Side-chain changes in a minibinder against a DUF4149 domain-containing protein

The surface this binder covers is mostly helical, a stretch of leucine, isoleucine and phenylalanine side chains with polar and charged residues at either end. It belongs to a DUF4149 domain-containing protein from Chloroflexota, and the 73-residue minibinder lays two helices against it.

Target sequence: MKKVGKVLPGLLARDWKPGRAAFAGLIATFIYSIAMESDKVLIGNRFSDVRFLEGMLAGEKRSKRITALAWLLHLLNGVVLAELYAAVIKRFLPGPAWLRGTIFGETFVFAIWWITPLADKYHPLIRNGEMPHLFRWRSFWQNMLRHASYGLALGLLYPNRDNK

Starting binder sequence: GKHPPTKKEQILEMLAKNIGYLNIIEFLLDIGEAVAKDDGDEEALEDRKAFKKFWKALKAFFQSQYKAWASLN

Computed backbone of the complex, before any changes:
Amino acid sequence: MKKVGKVLPGLLARDWKPGRAAFAGLIATFIYSIAMESDKVLIGNRFSDVRFLEGMLAGEKRSKRITALAWLLHLLNGVVLAELYAAVIKRFLPGPAWLRGTIFGETFVFAIWWITPLADKYHPLIRNGEMPHLFRWRSFWQNMLRHASYGLALGLLYPNRDNK
Amino acid sequence: GKHPPTKKEQILEMLAKNIGYLNIIEFLLDIGEAVAKDDGDEEALEDRKAFKKFWKALKAFFQSQYKAWASLN
Repeated sequence: MKKVGKVLPGLLARDWKPGRAAFAGLIATFIYSIAMESDKVLIGNRFSDVRFLEGMLAGEKRSKRITALAWLLHLLNGVVLAELYAAVIKRFLPGPAWLRGTIFGETFVFAIWWITPLADKYHPLIRNGEMPHLFRWRSFWQNMLRHASYGLALGLLYPNRDNK
Repeated sequence: GKHPPTKKEQILEMLAKNIGYLNIIEFLLDIGEAVAKDDGDEEALEDRKAFKKFWKALKAFFQSQYKAWASLN
């Protein structure tokens, strides 16, 4: 029993606080959503993460149930990313907490960028013209803005308590 | 009969949604402040108070923008 506990902590940060990470991730996801709604309207490229998830769940169908499920997945994804940051990634990032969070958010955009051509090819709402292509400059910078906002908020809300 | 939303309608809807998200964030920060106060964590309490102050200002900005856009022609 104690042997298993000692092996597992070696993979995860010793100062990892799952509850605080979930709290930070939840708030950071709503901050992400503010950036999302703003850039959709102000830039005019109506790329929506939540509508993207609705399309993954049910294609062209719309219902309150599908929207609720898409929001649940959106929030869950933000919490899971916050746990990944807190438990694993944060310790490898340089600088103060806000910078570490921001780097994490921006780096994630580059990590997922390569799947955007696949989404453009197969996603039903992109194929039918309701949503714009994701593999384009406007969508790229919208992703950068949204994930910078998420990451900044995550870093500020889940501080690393470096020597301070 | 349904028509596509005008630019003004899109901006007003966006601002209303974002005010709603800001209200949710404030609610969550209130919970976080109560937890920090109950735990006696003065540093966390101070941090959450600063966040709340910033978030109130940001909400006021969004509400001001909503009012301005709603008054256009």

All structures and effects here come from comparing computed models of the interface, and none is measured. Each candidate makes one change to the parent sequence, the best binder up to that point.

N18→H, in the binder's first helix, is predicted to bind much more weakly. The asparagine rests against target I34 and hydrogen-bonds to target S38. Histidine keeps both contacts and adds a hydrogen bond to the I34 backbone. Elsewhere, binder L29 reaches target F23, while binder Q10 loses its hydrogen bond to target R46. These contacts do not readily explain so large a drop.

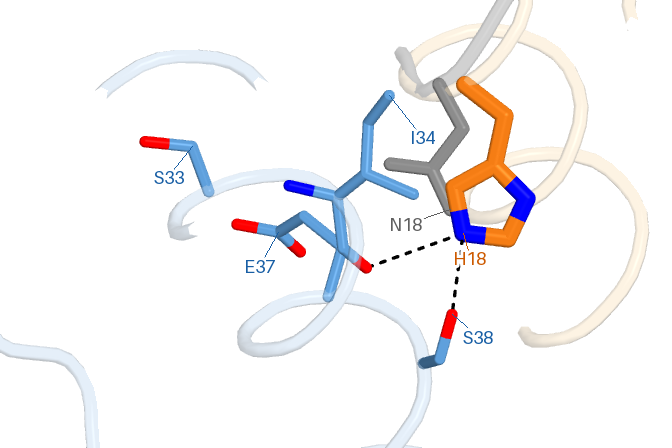
N18→H, with the old side chain in gray, the new one in orange, and target S33, I34, E37 and S38 in blue. Only one of the repeated predictions is pictured each time, with dashes for its possible hydrogen bonds; the text follows the consensus of the predictions, so the two can differ.

With N18→Y, predicted binding is also much weaker. The binder can no longer be placed reliably, so there are no new contacts to read. The space beside target I34 and S38 may be too tight for a ring.

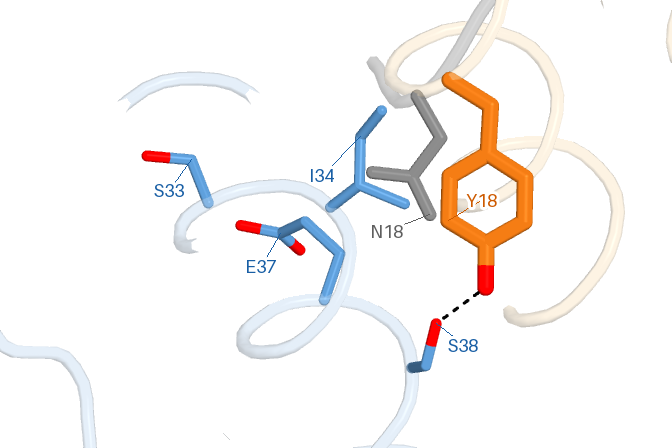
N18→Y beside target S33, I34, E37 and S38.

M14→Y, one turn earlier, is predicted to bind far more weakly. Methionine lies across target E37, S38 and V41, whereas tyrosine misses E37. The binder shifts, parting its Q10, Y21 and I25 from target R46, F30 and I27, respectively. A rigid ring probably cannot follow this surface as the flexible methionine does.

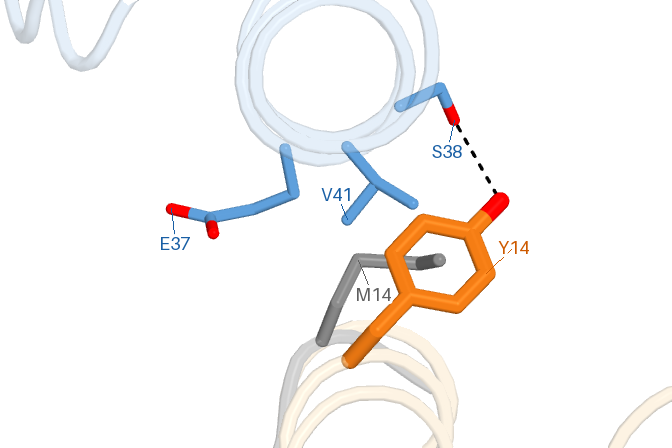
M14→Y with target E37, S38 and V41.

R48→I, in the second helix, is predicted to bind more tightly. The arginine sits close to target R20, another positive charge. Isoleucine instead meets target F23, and binder W55 gains contact with target I34. The benefit plausibly comes from trading repulsion for nonpolar packing. This candidate becomes the parent sequence.

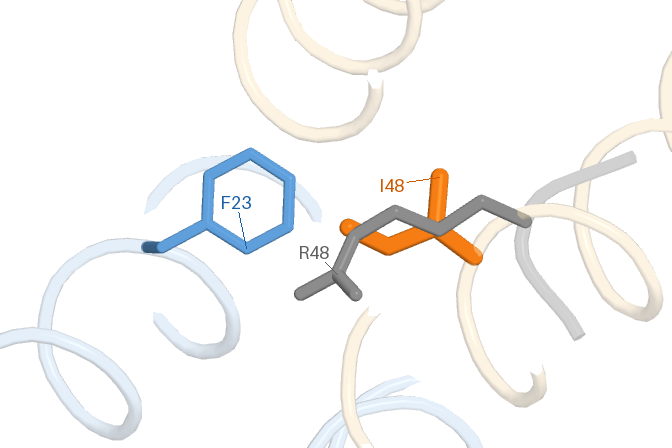
R48→I next to target F23.

Q10→F leaves predicted binding about the same. In this parent sequence the first-helix glutamine only grazes target V41 and R46, while phenylalanine lies against both and against target K40. Extra nonpolar contact seems to be worth little at this charged edge, and Q10 stays.

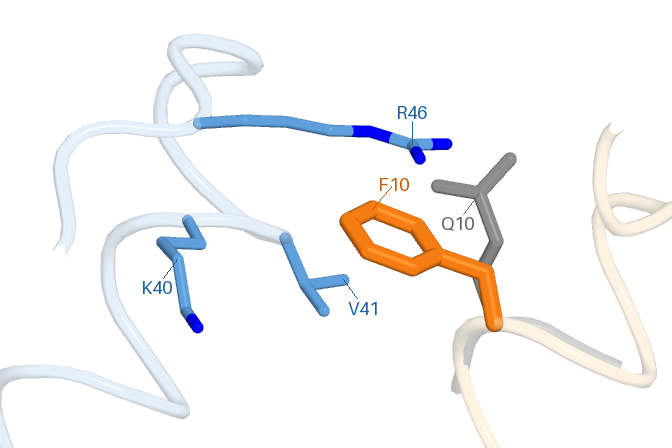
Q10→F among target K40, V41 and R46.

N18→H, now in a binder carrying I48, is again predicted to bind much more weakly. This time no dependable arrangement emerges to compare with asparagine's contacts at target I34 and S38. All the results at this position suggest a need for a compact side chain.

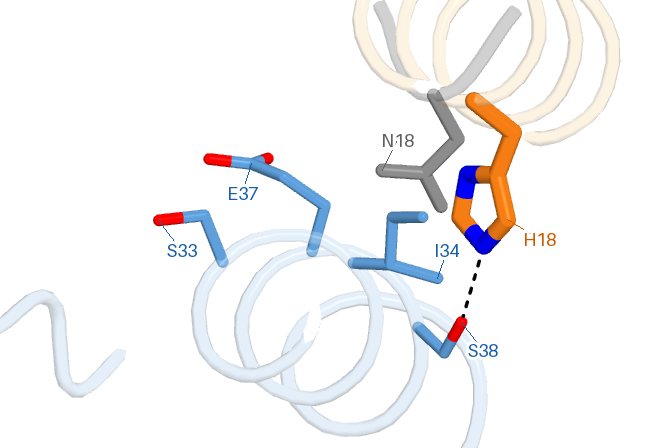
N18→H shown with target S33, I34, E37 and S38.

Predicted binding is essentially unchanged by I24→L. Either side chain leans on target F30 from the first helix, so the position of the branch appears unimportant. The parent sequence keeps I24.

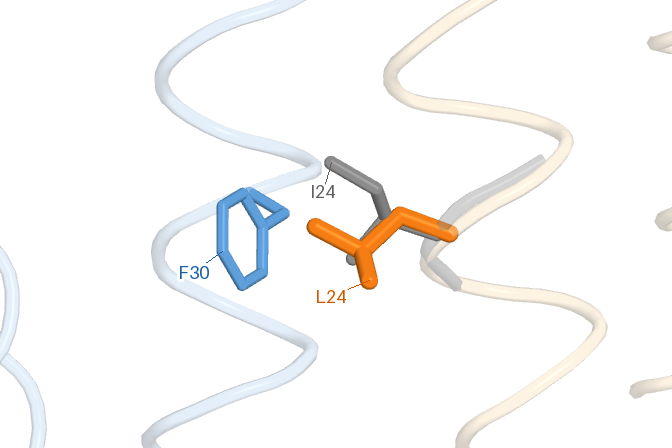
I24→L against target F30.

With D39→S, predicted binding is stronger. Neither residue, late in the first helix, makes a lasting contact with the target, so the contacts do not explain the gain. An effect on the binder's own shape or charge is possible. S39 is carried forward alongside I48.

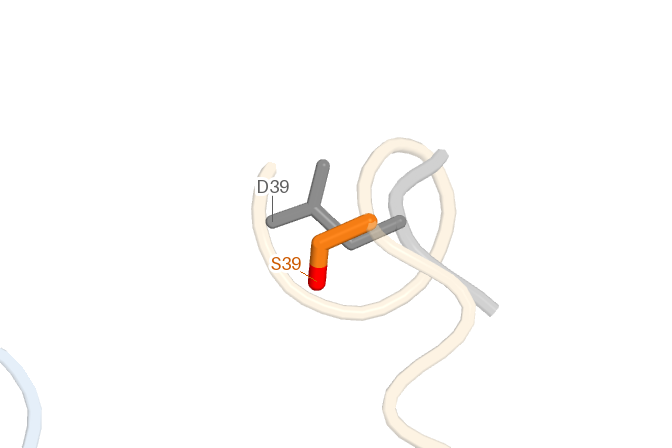
D39→S, with no target residue near enough to draw.

W55→I, in the second helix, is predicted to bind more tightly. Tryptophan covers target I31 and I34, whereas isoleucine just brushes I31. One turn away, however, binder F51 gains contacts with target I27 and A153. Removing the bulky ring may let this neighbor settle more fully onto the hydrophobic surface. I55 joins S39 and I48 in the parent sequence.

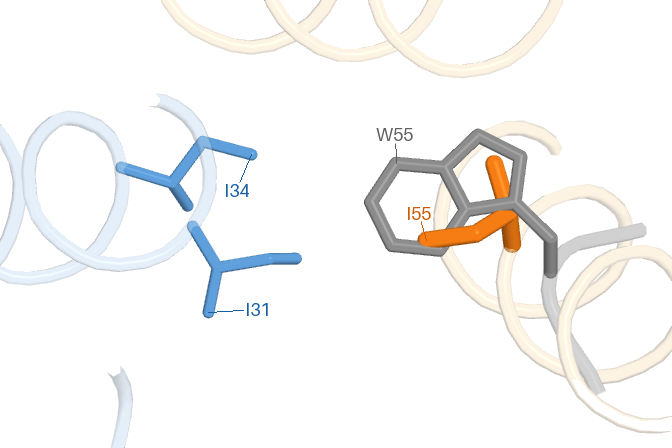
W55→I near target I31 and I34.

H3→K makes no appreciable difference to predicted binding. The position lies in the binder's opening loop, where neither residue steadily engages the target. Binder D47 loses contact with target P159 at no evident cost, and H3 is retained.

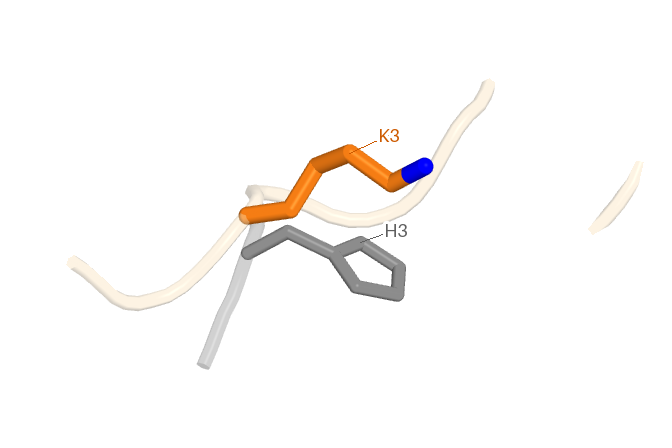
H3→K, with no target residue within drawing distance.

L22→V is predicted to bind about as tightly as the parent sequence. Leucine presses on target I34 from the first helix, and the shorter valine scarcely reaches it. Binder Y21 picks up contact with target E37, which may compensate. The change is not kept.

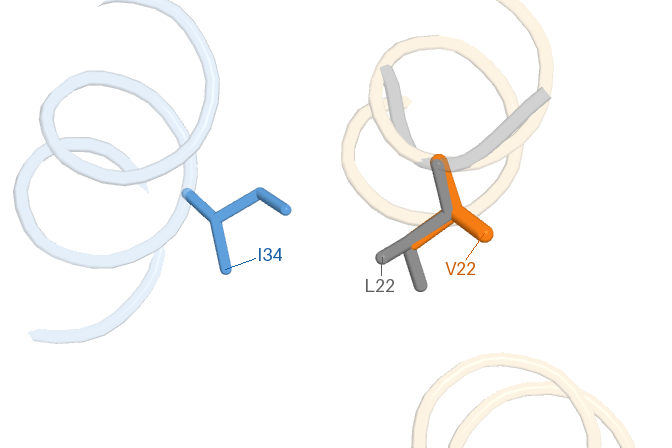
L22→V beside target I34.

For Q10→V, predicted binding stays about level. Here glutamine touches target V41 and hydrogen-bonds to target R46. Valine keeps only the V41 contact, and binder K7 loses its hydrogen bond to the V41 backbone. These peripheral bonds may contribute little because water competes for them. Q10 remains.

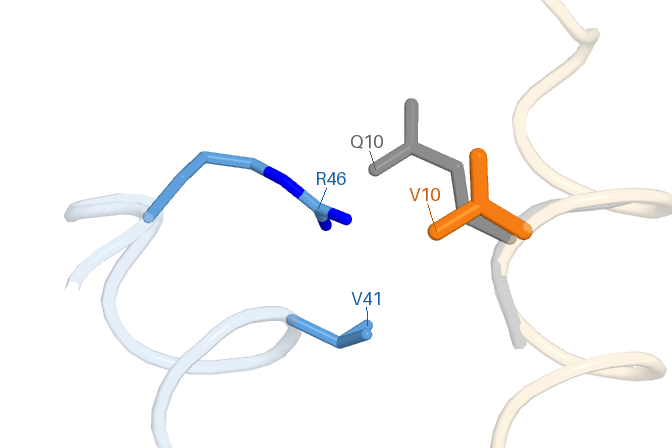
Q10→V with target V41 and R46.

A44→M, in the second helix, has little effect on predicted binding. Alanine hardly reaches target R20, while methionine extends over both R20 and target F23. The cost of ordering a flexible side chain may cancel the added packing, and the parent sequence keeps alanine.

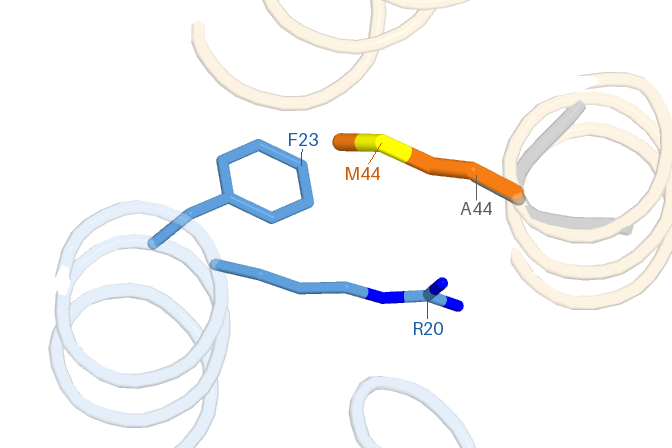
A44→M alongside target R20 and F23.

The candidate with L29→V is predicted to bind about equally well. Leucine in the first helix sits against target I27, whereas valine only skims I27 and target F23. Binder E43 gains a salt bridge to target R161, and binder D47 loses contact with target P159. These differences may balance out, and L29 stays.

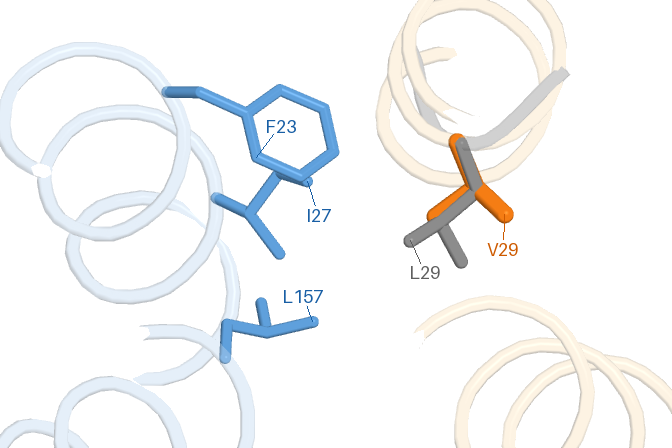
L29→V near target F23, I27 and L157.

With E46→S, predicted binding is again comparable. Serine gives up the second-helix glutamate's salt bridge to target R161 and makes no stable contact of its own. Binder E43 forms a bridge to that arginine instead, suggesting that neighboring acids can stand in for each other. E46 is retained.

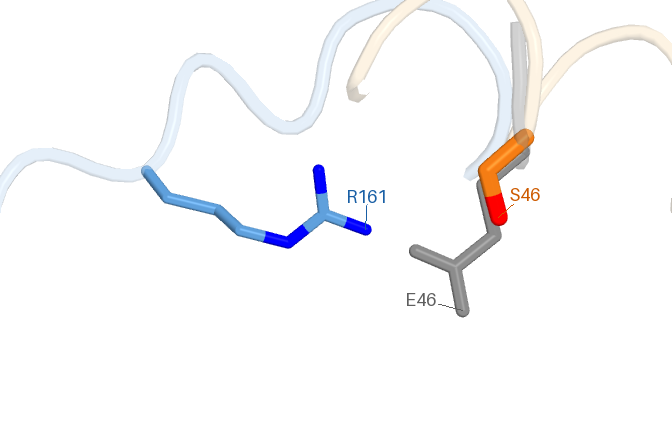
E46→S next to target R161.

L28→F, in the first helix, leaves predicted binding much as it is. Leucine spans target L26, I27 and F30, while phenylalanine touches only L26 and I27. The patch appears to accept either hydrophobic shape, and the change is set aside.

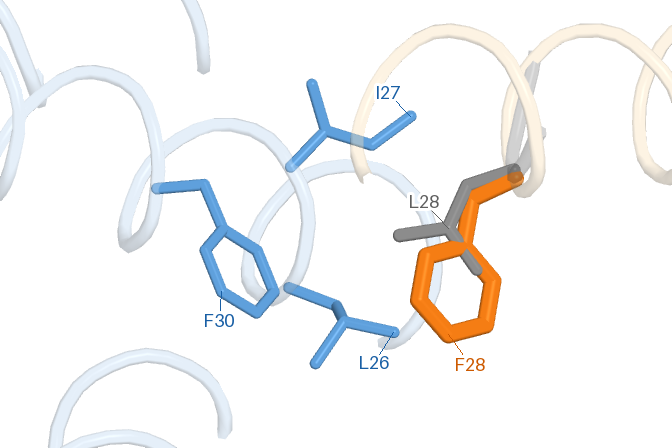
L28→F with target L26, I27 and F30.

The best design overall carries D39→S + R48→I + W55→I. It is predicted to bind much more tightly than the starting binder, and its interface is modelled with confidence.

Final binder sequence: GKHPPTKKEQILEMLAKNIGYLNIIEFLLDIGEAVAKDSGDEEALEDIKAFKKFIKALKAFFQSQYKAWASLN

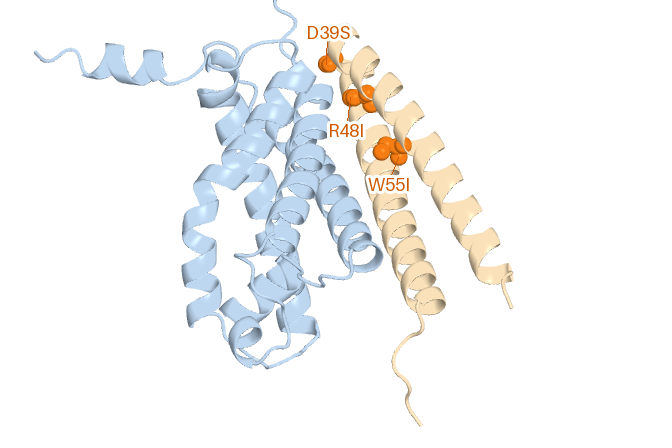
The whole final complex, with the target in pale blue, the binder in pale orange, and side chains that differ from the start as orange spheres.

The predictions favor a binder whose first helix presents a broad hydrophobic face. Binder Y21, L22, I24, I25, L28 and L29 together cover target L26, I27, F30, I31 and I34, and the hydrophobic alternatives tried at binder positions 22, 24, 28 and 29 are tolerated. The fit around target S38 looks stricter, favoring flexible methionine at binder position 14 and small, hydrogen-bonding asparagine at 18. Rings are best avoided at both. Nearby, binder K17 pairs with target E37, although no candidate tests that salt bridge.

On the second helix, the predictions favor a nonpolar residue at position 48 against target F23, avoiding a positive charge beside target R20. They also prefer isoleucine to tryptophan at 55, with binder F51 spreading over target I27, I31, A153, L156 and L157. Binder E43, E46 and D47 supply acidic partners for target R161, with D47 also bridging to target R20, though E46 alone appears dispensable. Away from the interface, serine is preferred to aspartate at binder position 39. Adding bulk at edge positions 10 and 44 creates contacts without making predicted binding stronger.